# Editing a nanobody against a DNA repair methyltransferase

The target is methylated-DNA--protein-cysteine methyltransferase from Komagataella.

Target sequence: MLNYTVFTSKFGTALAVYEDDTIVYISLGSDNLKLIQEMKSDFNAIDEPINANVDQKTVEGLKHYLDNQDAPQPKYSYHLFGTKFQRDVWDRLIQSKRGETFTYSGLAEKLGLSASSSRAVANAVGANRISILIPCHRVLRKDGDLGGYRWGPTIKKKLLVEEAQSLNAV

Starting nanobody, numbered sequentially along its chain: EVQLVESGGGLVQAGESLRLSCAASGSILNALMLGWYRQPPGKQREGVAAIYLDDTIKYAESVKGRFAISKANAKNTVYLQMNSLRPEDTAVYYCKVKRFSTDYWGQGTQVTVSS

Here is the predicted structure of the unmutated complex.
């Protein structure tokens, strides 16, 4: 049985979909209703009910992590809806640390692919359904362009700055 | 590869000012962090000031109100204005630029503040 919880964070409103300690979806935005509508649209092809949950205990670690830049990353299991290629990209991003960043071609090379695979890697990065904990915000374009982010450039910039600040203790 | 060269260090009296410059051999536009660090004699390197990608500026508590970090993107240069210098500000000052997944460091410039 899937549950969802909506909560606030310093990066905006978050919506998480989960069952016990298994995360299947995290979105970010500014409008609770829009986040719920997008979740329902994204899960439309899955014949499984998603219930609102007023008990936020399961996502407490995620909220703490979002609100405290030195907090340890919470330990969750993930259910990753995607092709093997997409899952390989996401697994590599999960292994990255706060403050680490990649270019799309650099991430391709770390996966053992040629730099010419950067477009395919970018598509996989953009297909991520689990914001923050699969840290696709850490993937940037060459020449200082931040690139796209599924939840908008403002949130991407905030995440990158927060992570850079936590490394430098200034 | 970006190379960083610090300048503007020297010997000064307590209460005086210095301005440090860090010239980058490449663009600093959209760097995730531009910063100044220092290593006092016999101590570990410590952060002094930083400008982040969103133009947020942070200072170490010991220099707040006395030091000011700034940048000139067109000149690929980062500055540190150091006012009301104290003997405890004596250190080698380093510039740092964080770009993508790579941190770049300068060679450092000596600042010595005599009482």
């Amino acid at each position: 049985m899937l549950n969802y919880t909506v909560f606030t964070s310093k990066f905006g409103t978050a919506l998480a979909v989960y069952e016990d300690d298994t995360i299947v979806y995290i979105s970010l935005g500014s409008d609770n209703l829009k986040l719920i509508q997008e979740m329902k649209s994204d899960f439309n092809a899955i014949d499984e009910p998603i219930n609102a949950n007023v008990d936020q205990k399961t996502v407490e670690g995620l909220k703490h992590y979002l609100d405290n830049q030195d907090a340890p990353q919470p330990k969750y299991s993930y259910h990753l809806f995607g092709t093997k290629f997409q899952r390989d990209v996401w697994d590599r991003l999960i292994q990255s640390k706060r403050g680490e960043t990649f270019t799309y071609s650099g991430l391709a090379e770390k996966l053992g692919l040629s730099a010419s695979s950067s477009r395919a890697v970018a598509n996989a990065v953009g297909a991520n359904r689990i914001s923050i904990l699969i840290p696709c915000h850490r993937v940037l374009r060459k020449d200082g362009d931040l690139g796209g982010y599924r939840w908008g450039p403002t949130i991407k910039k905030k995440l990158l700055v927060e992570e850079a600040q936590s490394l430098n203790a200034v | 590869e970006v190379q960083l060269v610090e300048s503007g260090g020297g010997l000064v009296q307590a209460g005086e000012s210095l301005r440090l410059s860090c010239a980058a051999s490449g663009s600093i536009l959209n760097a995730l962090m531009l910063g100044w660090y220092r290593q006092p004699p016999g101590k570990q390197r410590e952060g002094v000031a930083a400008i982040y990608l969103d133009d947020t500026i942070k200072y170490a508590e010991s220099v707040k109100g006395r030091f000011a970090i700034s940048k000139a993107n067109a000149k690929n240069t980062v500055y540190l204005q150091m006012n009301s210098l104290r003997p405890e500000d004596t250190a080698v000052y380093y510039c740092k630029v964080k770009r993508f997944s790579t941190d770049y460091w300068g060679q450092g410039t000596q600042v010595t503040v005599s009482s």

All structures and effects described here come from computation, and none has been measured in an experiment.

## CDR2 and its neighbouring loops

The first mutant changes the binder's Tyr52 to Ser, in CDR2. As a variant of the template (the best design so far, here the starting nanobody), it is a weaker predicted binder. Serine keeps a hydroxyl but gives up the broad aromatic ring. Neither design can be placed reliably on the target, so contacts cannot explain the loss. Tyr52 stays.

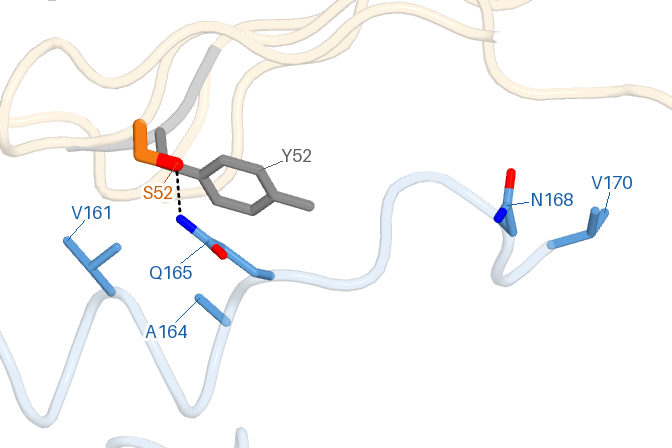
Tyr52 to Ser, with the old side chain in gray, the new one in orange, and target residues Val161, Ala164, Gln165 and Asn168 in blue. The close-ups each come from a single predicted structure, whose polar contacts are dashed; the discussion ignores those that don't recur across predictions.

The next mutant combines Leu32 to Met in CDR1 with Ala50 to Phe and Asp54 to Glu in CDR2. According to the prediction, it binds worse than the template. Each edit lengthens a side chain, but with no dependable pose and no separate tests, none can be blamed. All are dropped.

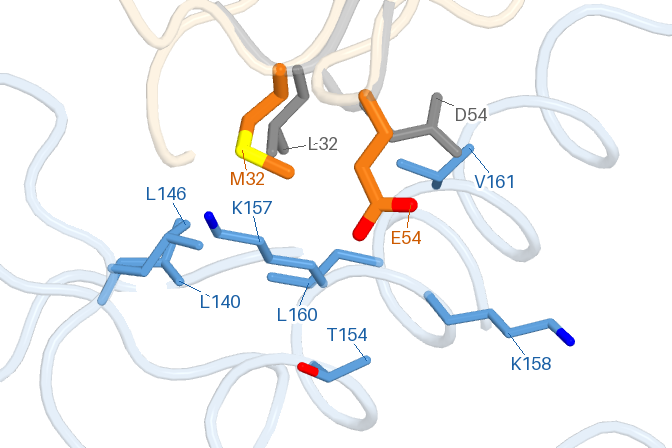
Leu32 to Met and Asp54 to Glu, with target residues including Leu140, Lys157, Leu160 and Val161.

For Tyr59 to Phe, in CDR2, predicted binding stays about where it was. The edit removes only a hydroxyl, and the remaining ring grazes the target's Val170. The template offers no reliable contacts for comparison, and it keeps Tyr59.

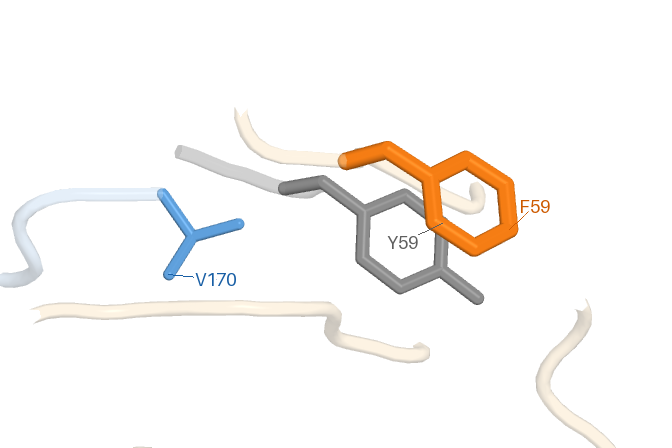
Tyr59 to Phe, with the target's Val170.

Asp54 to Asn, Thr56 to Ala and Tyr59 to Val, made together in CDR2, point to a possible affinity loss, ranking below the template in the prediction. The edits remove a charge, a hydroxyl and a phenol ring, respectively. The pose is again uncertain, leaving the cause unknown, and the edits are discarded.

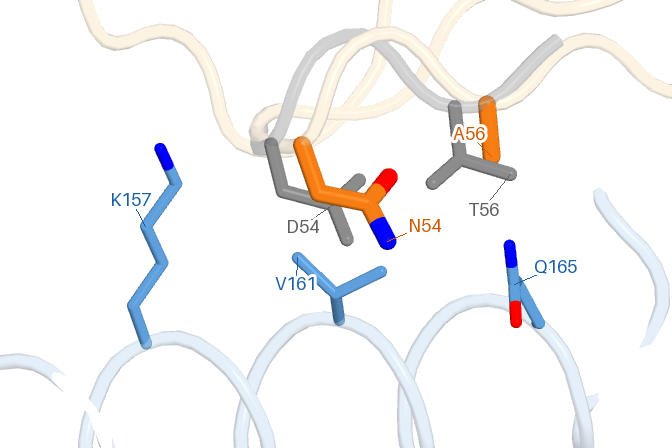
Asp54 to Asn and Thr56 to Ala, with the target's Lys157, Val161 and Gln165.

Swapped into the template, Lys98 to Met in CDR3 greatly boosts predicted binding. The nanobody now has a defined pose, in which Met98 lightly brushes the target's Gly99, Ala164, Leu167 and Asn168. Such faint contacts hardly account for the size of the gain. One inference is that lysine would pay heavily to bury its charge here, whereas methionine offers similar reach without a charge. Met98 enters the template.

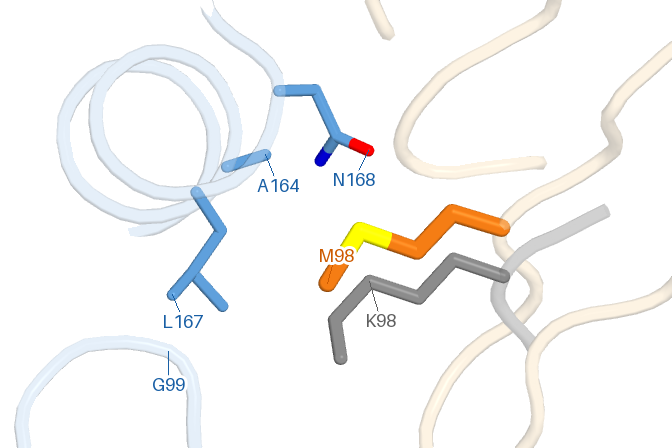
Lys98 to Met, with the target's Gly99, Ala164, Leu167 and Asn168.

## The target helix and the loops beside it

The Asp54 to Phe mutant, in CDR2, behaves as a severely compromised binder in the model. Asp54 rests against Lys157 and Val161 on a target helix, while the mutant has no dependable pose. A small acidic group plausibly suits the positively charged lysine better than a bulky ring does, although no salt bridge is established. Asp54 is retained.

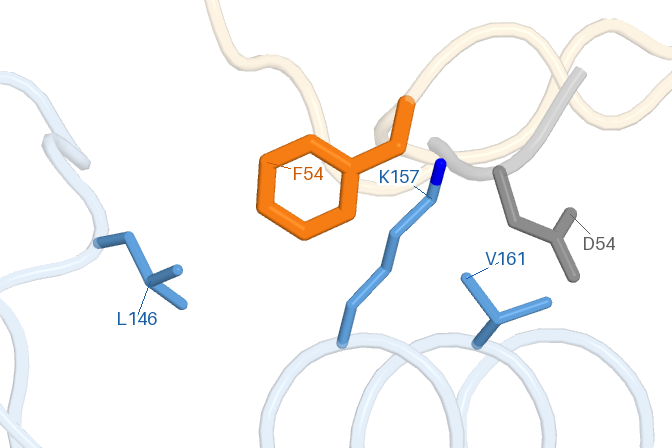
Asp54 to Phe, with the target's Leu146, Lys157 and Val161.

As a variant of the template, the adjacent Leu53 to Phe is a weaker predicted binder. Both side chains lie against the target's Leu146 and Lys157, so the contact partners do not explain the difference. Branched leucine may simply fit this surface better than a flat ring, and it stays.

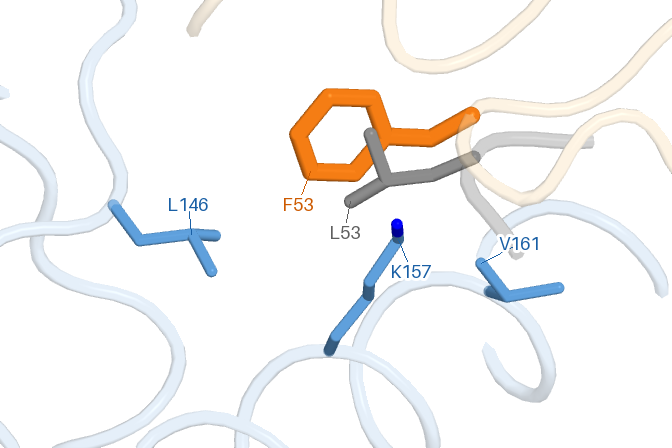
Leu53 to Phe, with the target's Leu146, Lys157 and Val161.

According to the prediction, Ser101 to Leu in CDR3 binds far worse than the template. The backbone of the binder's Ser101 forms a hydrogen bond with the target's Thr101. Leucine loses that bond and instead lies along the target's Thr101, Phe102 and Thr103, while the binder's Asp54 loses contact with target Lys157. The larger side chain may hold the backbone away from its partner, a cost that new packing does not repay. Ser101 remains.

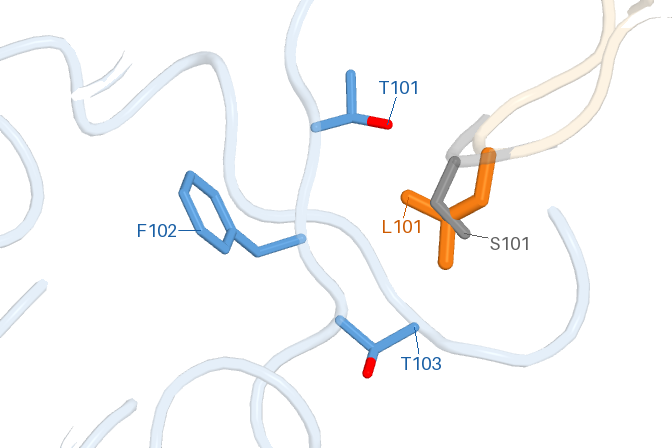
The binder's Ser101 to Leu, with the target's Thr101, Phe102 and Thr103.

With Tyr52 to Arg in CDR2, predicted binding goes down. The tyrosine lies across the target's Val161, Ala164 and Gln165 and hydrogen bonds to the backbone of its Asn168. Arginine keeps only the Val161 contact, and the pose shifts.

In the shifted pose, the binder's Asn30, Leu32 and Phe100 gain packing against the target's Leu146, Ala164 and Thr101, respectively. However, binder Met33 leaves target Asn168, and the hydrogen bonds from binder Lys96 to Asn168 and from binder Ser101 to target Thr101 disappear. A flexible, charged chain seems unable to seat the nanobody as the ring does, so Tyr52 is kept.

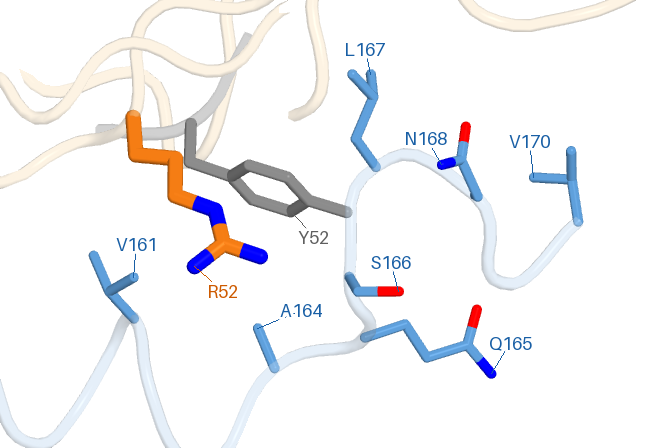
Tyr52 to Arg, with target residues including Val161, Ala164, Gln165 and Asn168.

For Leu32 to Tyr in CDR1, the prediction flags a large loss of affinity. Leucine sits against Leu160 of the target helix, whereas tyrosine meets the target's Leu140 instead. The longer, rigid side chain with its polar tip probably cannot occupy the same hydrophobic space. The template keeps Leu32.

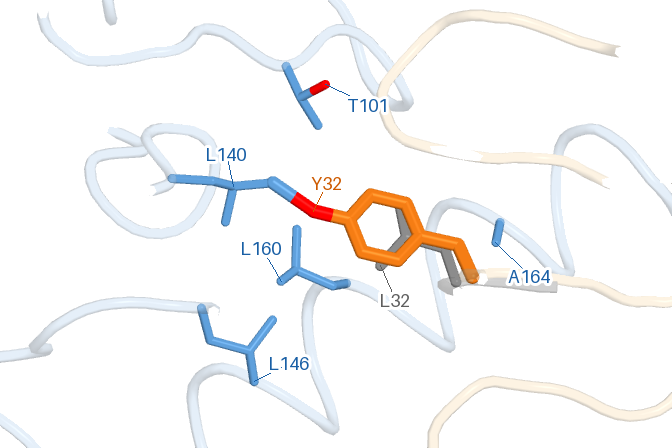
Leu32 to Tyr, with target residues including Leu140, Leu146 and Leu160.

Swapped into the template, Phe100 to Gly in CDR3 strongly boosts predicted binding. Phenylalanine packs against the target's Leu140 and Gly144, and its backbone hydrogen bonds to target Thr101. Glycine only skims Thr101 and Leu140. Elsewhere, the binder's Ser101 gains packing against target Thr101, while its Asp54 loses contact with target Lys157.

Removing the ring may relieve crowding, or glycine's flexible backbone may let the neighbouring serine settle closer. The lesson is that a residue can make contacts and still hold a design back. Gly100 joins Met98 in the template.

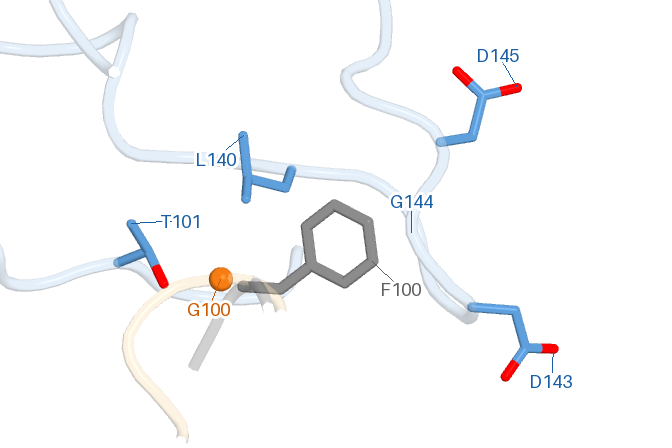
Phe100 to Gly, with target residues including Thr101, Leu140 and Gly144.

The Tyr52 to Gln mutant behaves as a much poorer binder in the model. The tyrosine's packing along the target helix and its hydrogen bond to the target's Asn168 backbone give way to an uncertain pose. Glutamine can also donate a hydrogen bond, which suggests that polarity without the ring is insufficient. Tyr52 stays.

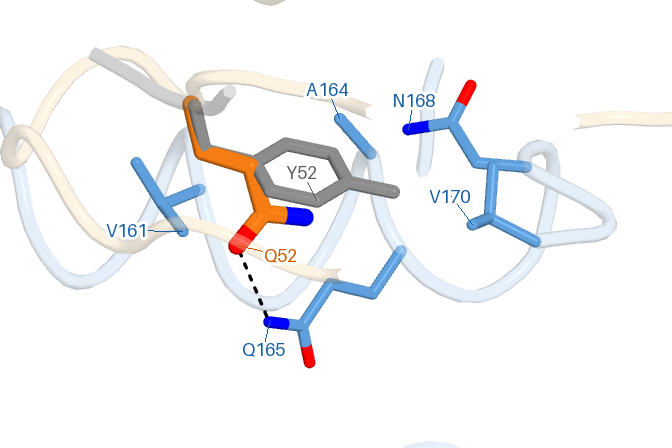
Tyr52 to Gln, with the target's Val161, Ala164, Gln165 and Asn168.

## The target loop around Gly144

As a variant of the template, Arg99 to Phe in CDR3 is predicted to be about equally effective. Arginine hydrogen bonds to the backbone of the target's Asp143, while phenylalanine makes only glancing contact with its Gly144. The bond apparently contributes little overall, perhaps because water can satisfy the same groups. With no gain from the edit, Arg99 remains.

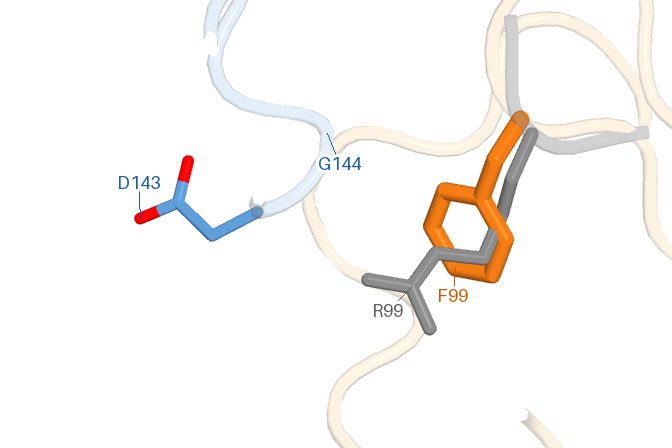
Arg99 to Phe, with the target's Asp143 and Gly144.

The next mutant combines Leu29 to Ser, Asn30 to His and Leu34 to Ala, all in CDR1. According to the prediction, it binds better than the template. Asn30 touches the target's Gly144 and hydrogen bonds to its backbone. His30 gives up that bond but spreads across both Gly144 and Asp145.

Binder positions 29 and 34 have no persistent target contact before or after, though they could influence the shape of the loop. The histidine ring may suit this surface, but the gain belongs to the edits as a group, and all three enter the template.

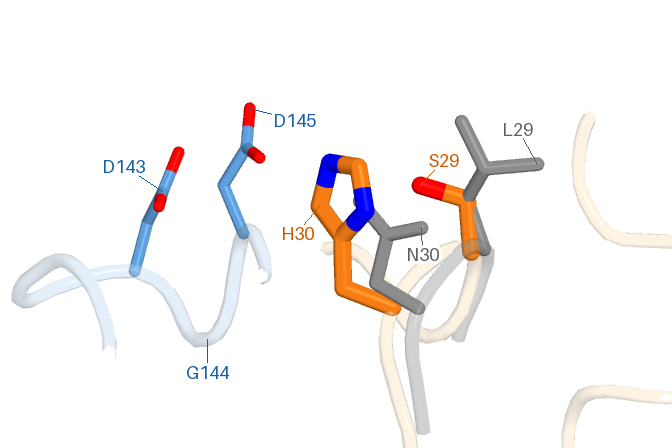
Asn30 to His and Leu29 to Ser, with the target's Asp143, Gly144 and Asp145.

## The target's Thr101 segment and helix face

With the binder's Ser101 to Thr, predicted binding goes down. In this template, serine nestles against the target's Glu100 and Thr101, forming hydrogen bonds with the latter that involve both backbone and side-chain atoms. The new threonine loses these bonds and packs along the target's Thr101, Phe102 and Thr103. The binder's Arg99 recovers a hydrogen bond to the target's Asp143 backbone, evidently without making up the loss. Even an added methyl group seems too much here, and Ser101 stays.

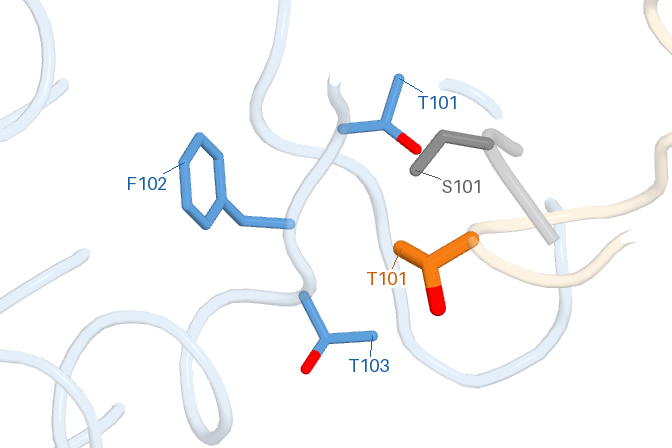
The binder's Ser101 to Thr, with the old binder laid onto the new pose and the target's Thr101, Phe102 and Thr103 drawn.

The binder's Ser101 to Asn is flagged for a predicted loss of affinity. Asparagine contacts only the target's Phe102, abandoning serine's hydrogen bonds, although the backbone of the binder's Gly100 gains one to target Thr101. Leucine, threonine and asparagine differ in polarity but are all larger than serine, so size is the likeliest shared problem. Serine is again retained.

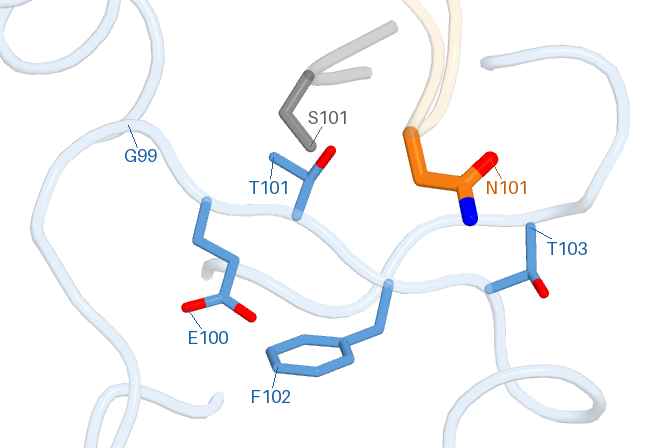
The binder's Ser101 to Asn, with the target segment from Gly99 to Thr103.

Swapped into the template, Tyr52 to Asp sharply impairs predicted binding. Where tyrosine covers the target's Val161, Ala164 and Gln165 and reaches its Asn168 backbone, aspartate yields no reliable pose. A short, charged side chain is probably ill suited to this partly nonpolar face and, like serine, arginine and glutamine, it lacks the ring. The edit is dropped.

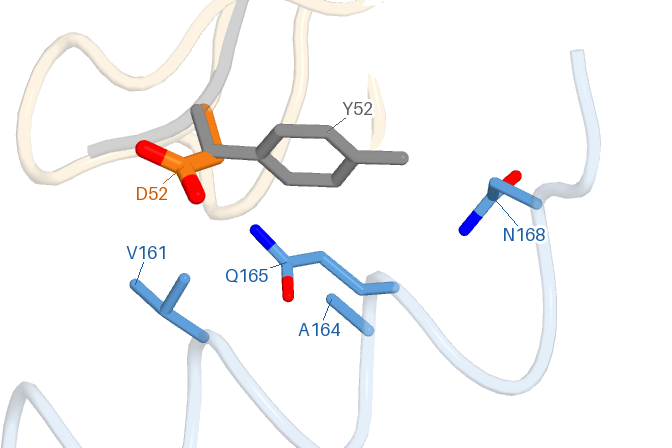
Tyr52 to Asp, with the mutant laid onto the earlier design's pose and the target's Val161, Ala164, Gln165 and Asn168 drawn.

## The whole interface

The best design carries Leu29 to Ser, Asn30 to His, Leu34 to Ala, Lys98 to Met and Phe100 to Gly. It is predicted to bind far better than the starting nanobody, and its interface is modelled with confidence.

Final sequence: EVQLVESGGGLVQAGESLRLSCAASGSISHALMAGWYRQPPGKQREGVAAIYLDDTIKYAESVKGRFAISKANAKNTVYLQMNSLRPEDTAVYYCKVMRGSTDYWGQGTQVTVSS

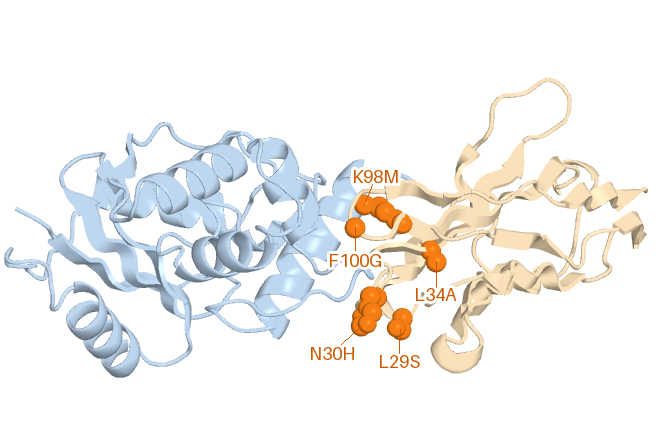
The final complex, with the target in pale blue, the binder in pale orange and the side chains that differ from the start as orange spheres.

Along the target helix, the predictions favor tyrosine at binder position 52, where a ring covers Val161, Ala164 and Gln165 and a hydrogen bond reaches the Asn168 backbone. They favor leucine at binder positions 32 and 53, the first against target Leu160 and the second against target Leu146 and Lys157. The small, acidic Asp54 is preferred beside the target's Lys157 and Val161, both of which it touches in the final model, and uncharged Met98 is preferred beside the target's Ala164. The binder's Met33 and Lys96 meet target Asn168, and its Lys58 meets target Val170, but these positions are untested.

At the target loops, the predictions favor the small binder pair Gly100 and Ser101, with serine hydrogen bonded to target Thr101. The binder's His30, against target Gly144 and Asp145, is supported only in combination with Ser29 and Ala34, while position 99 accepts either arginine or phenylalanine. The predictions argue against replacing the binder's Tyr52 with a nonaromatic polar residue, placing aromatic rings at 32, 53, 54 or 100, restoring lysine at 98, or using anything larger than serine at 101.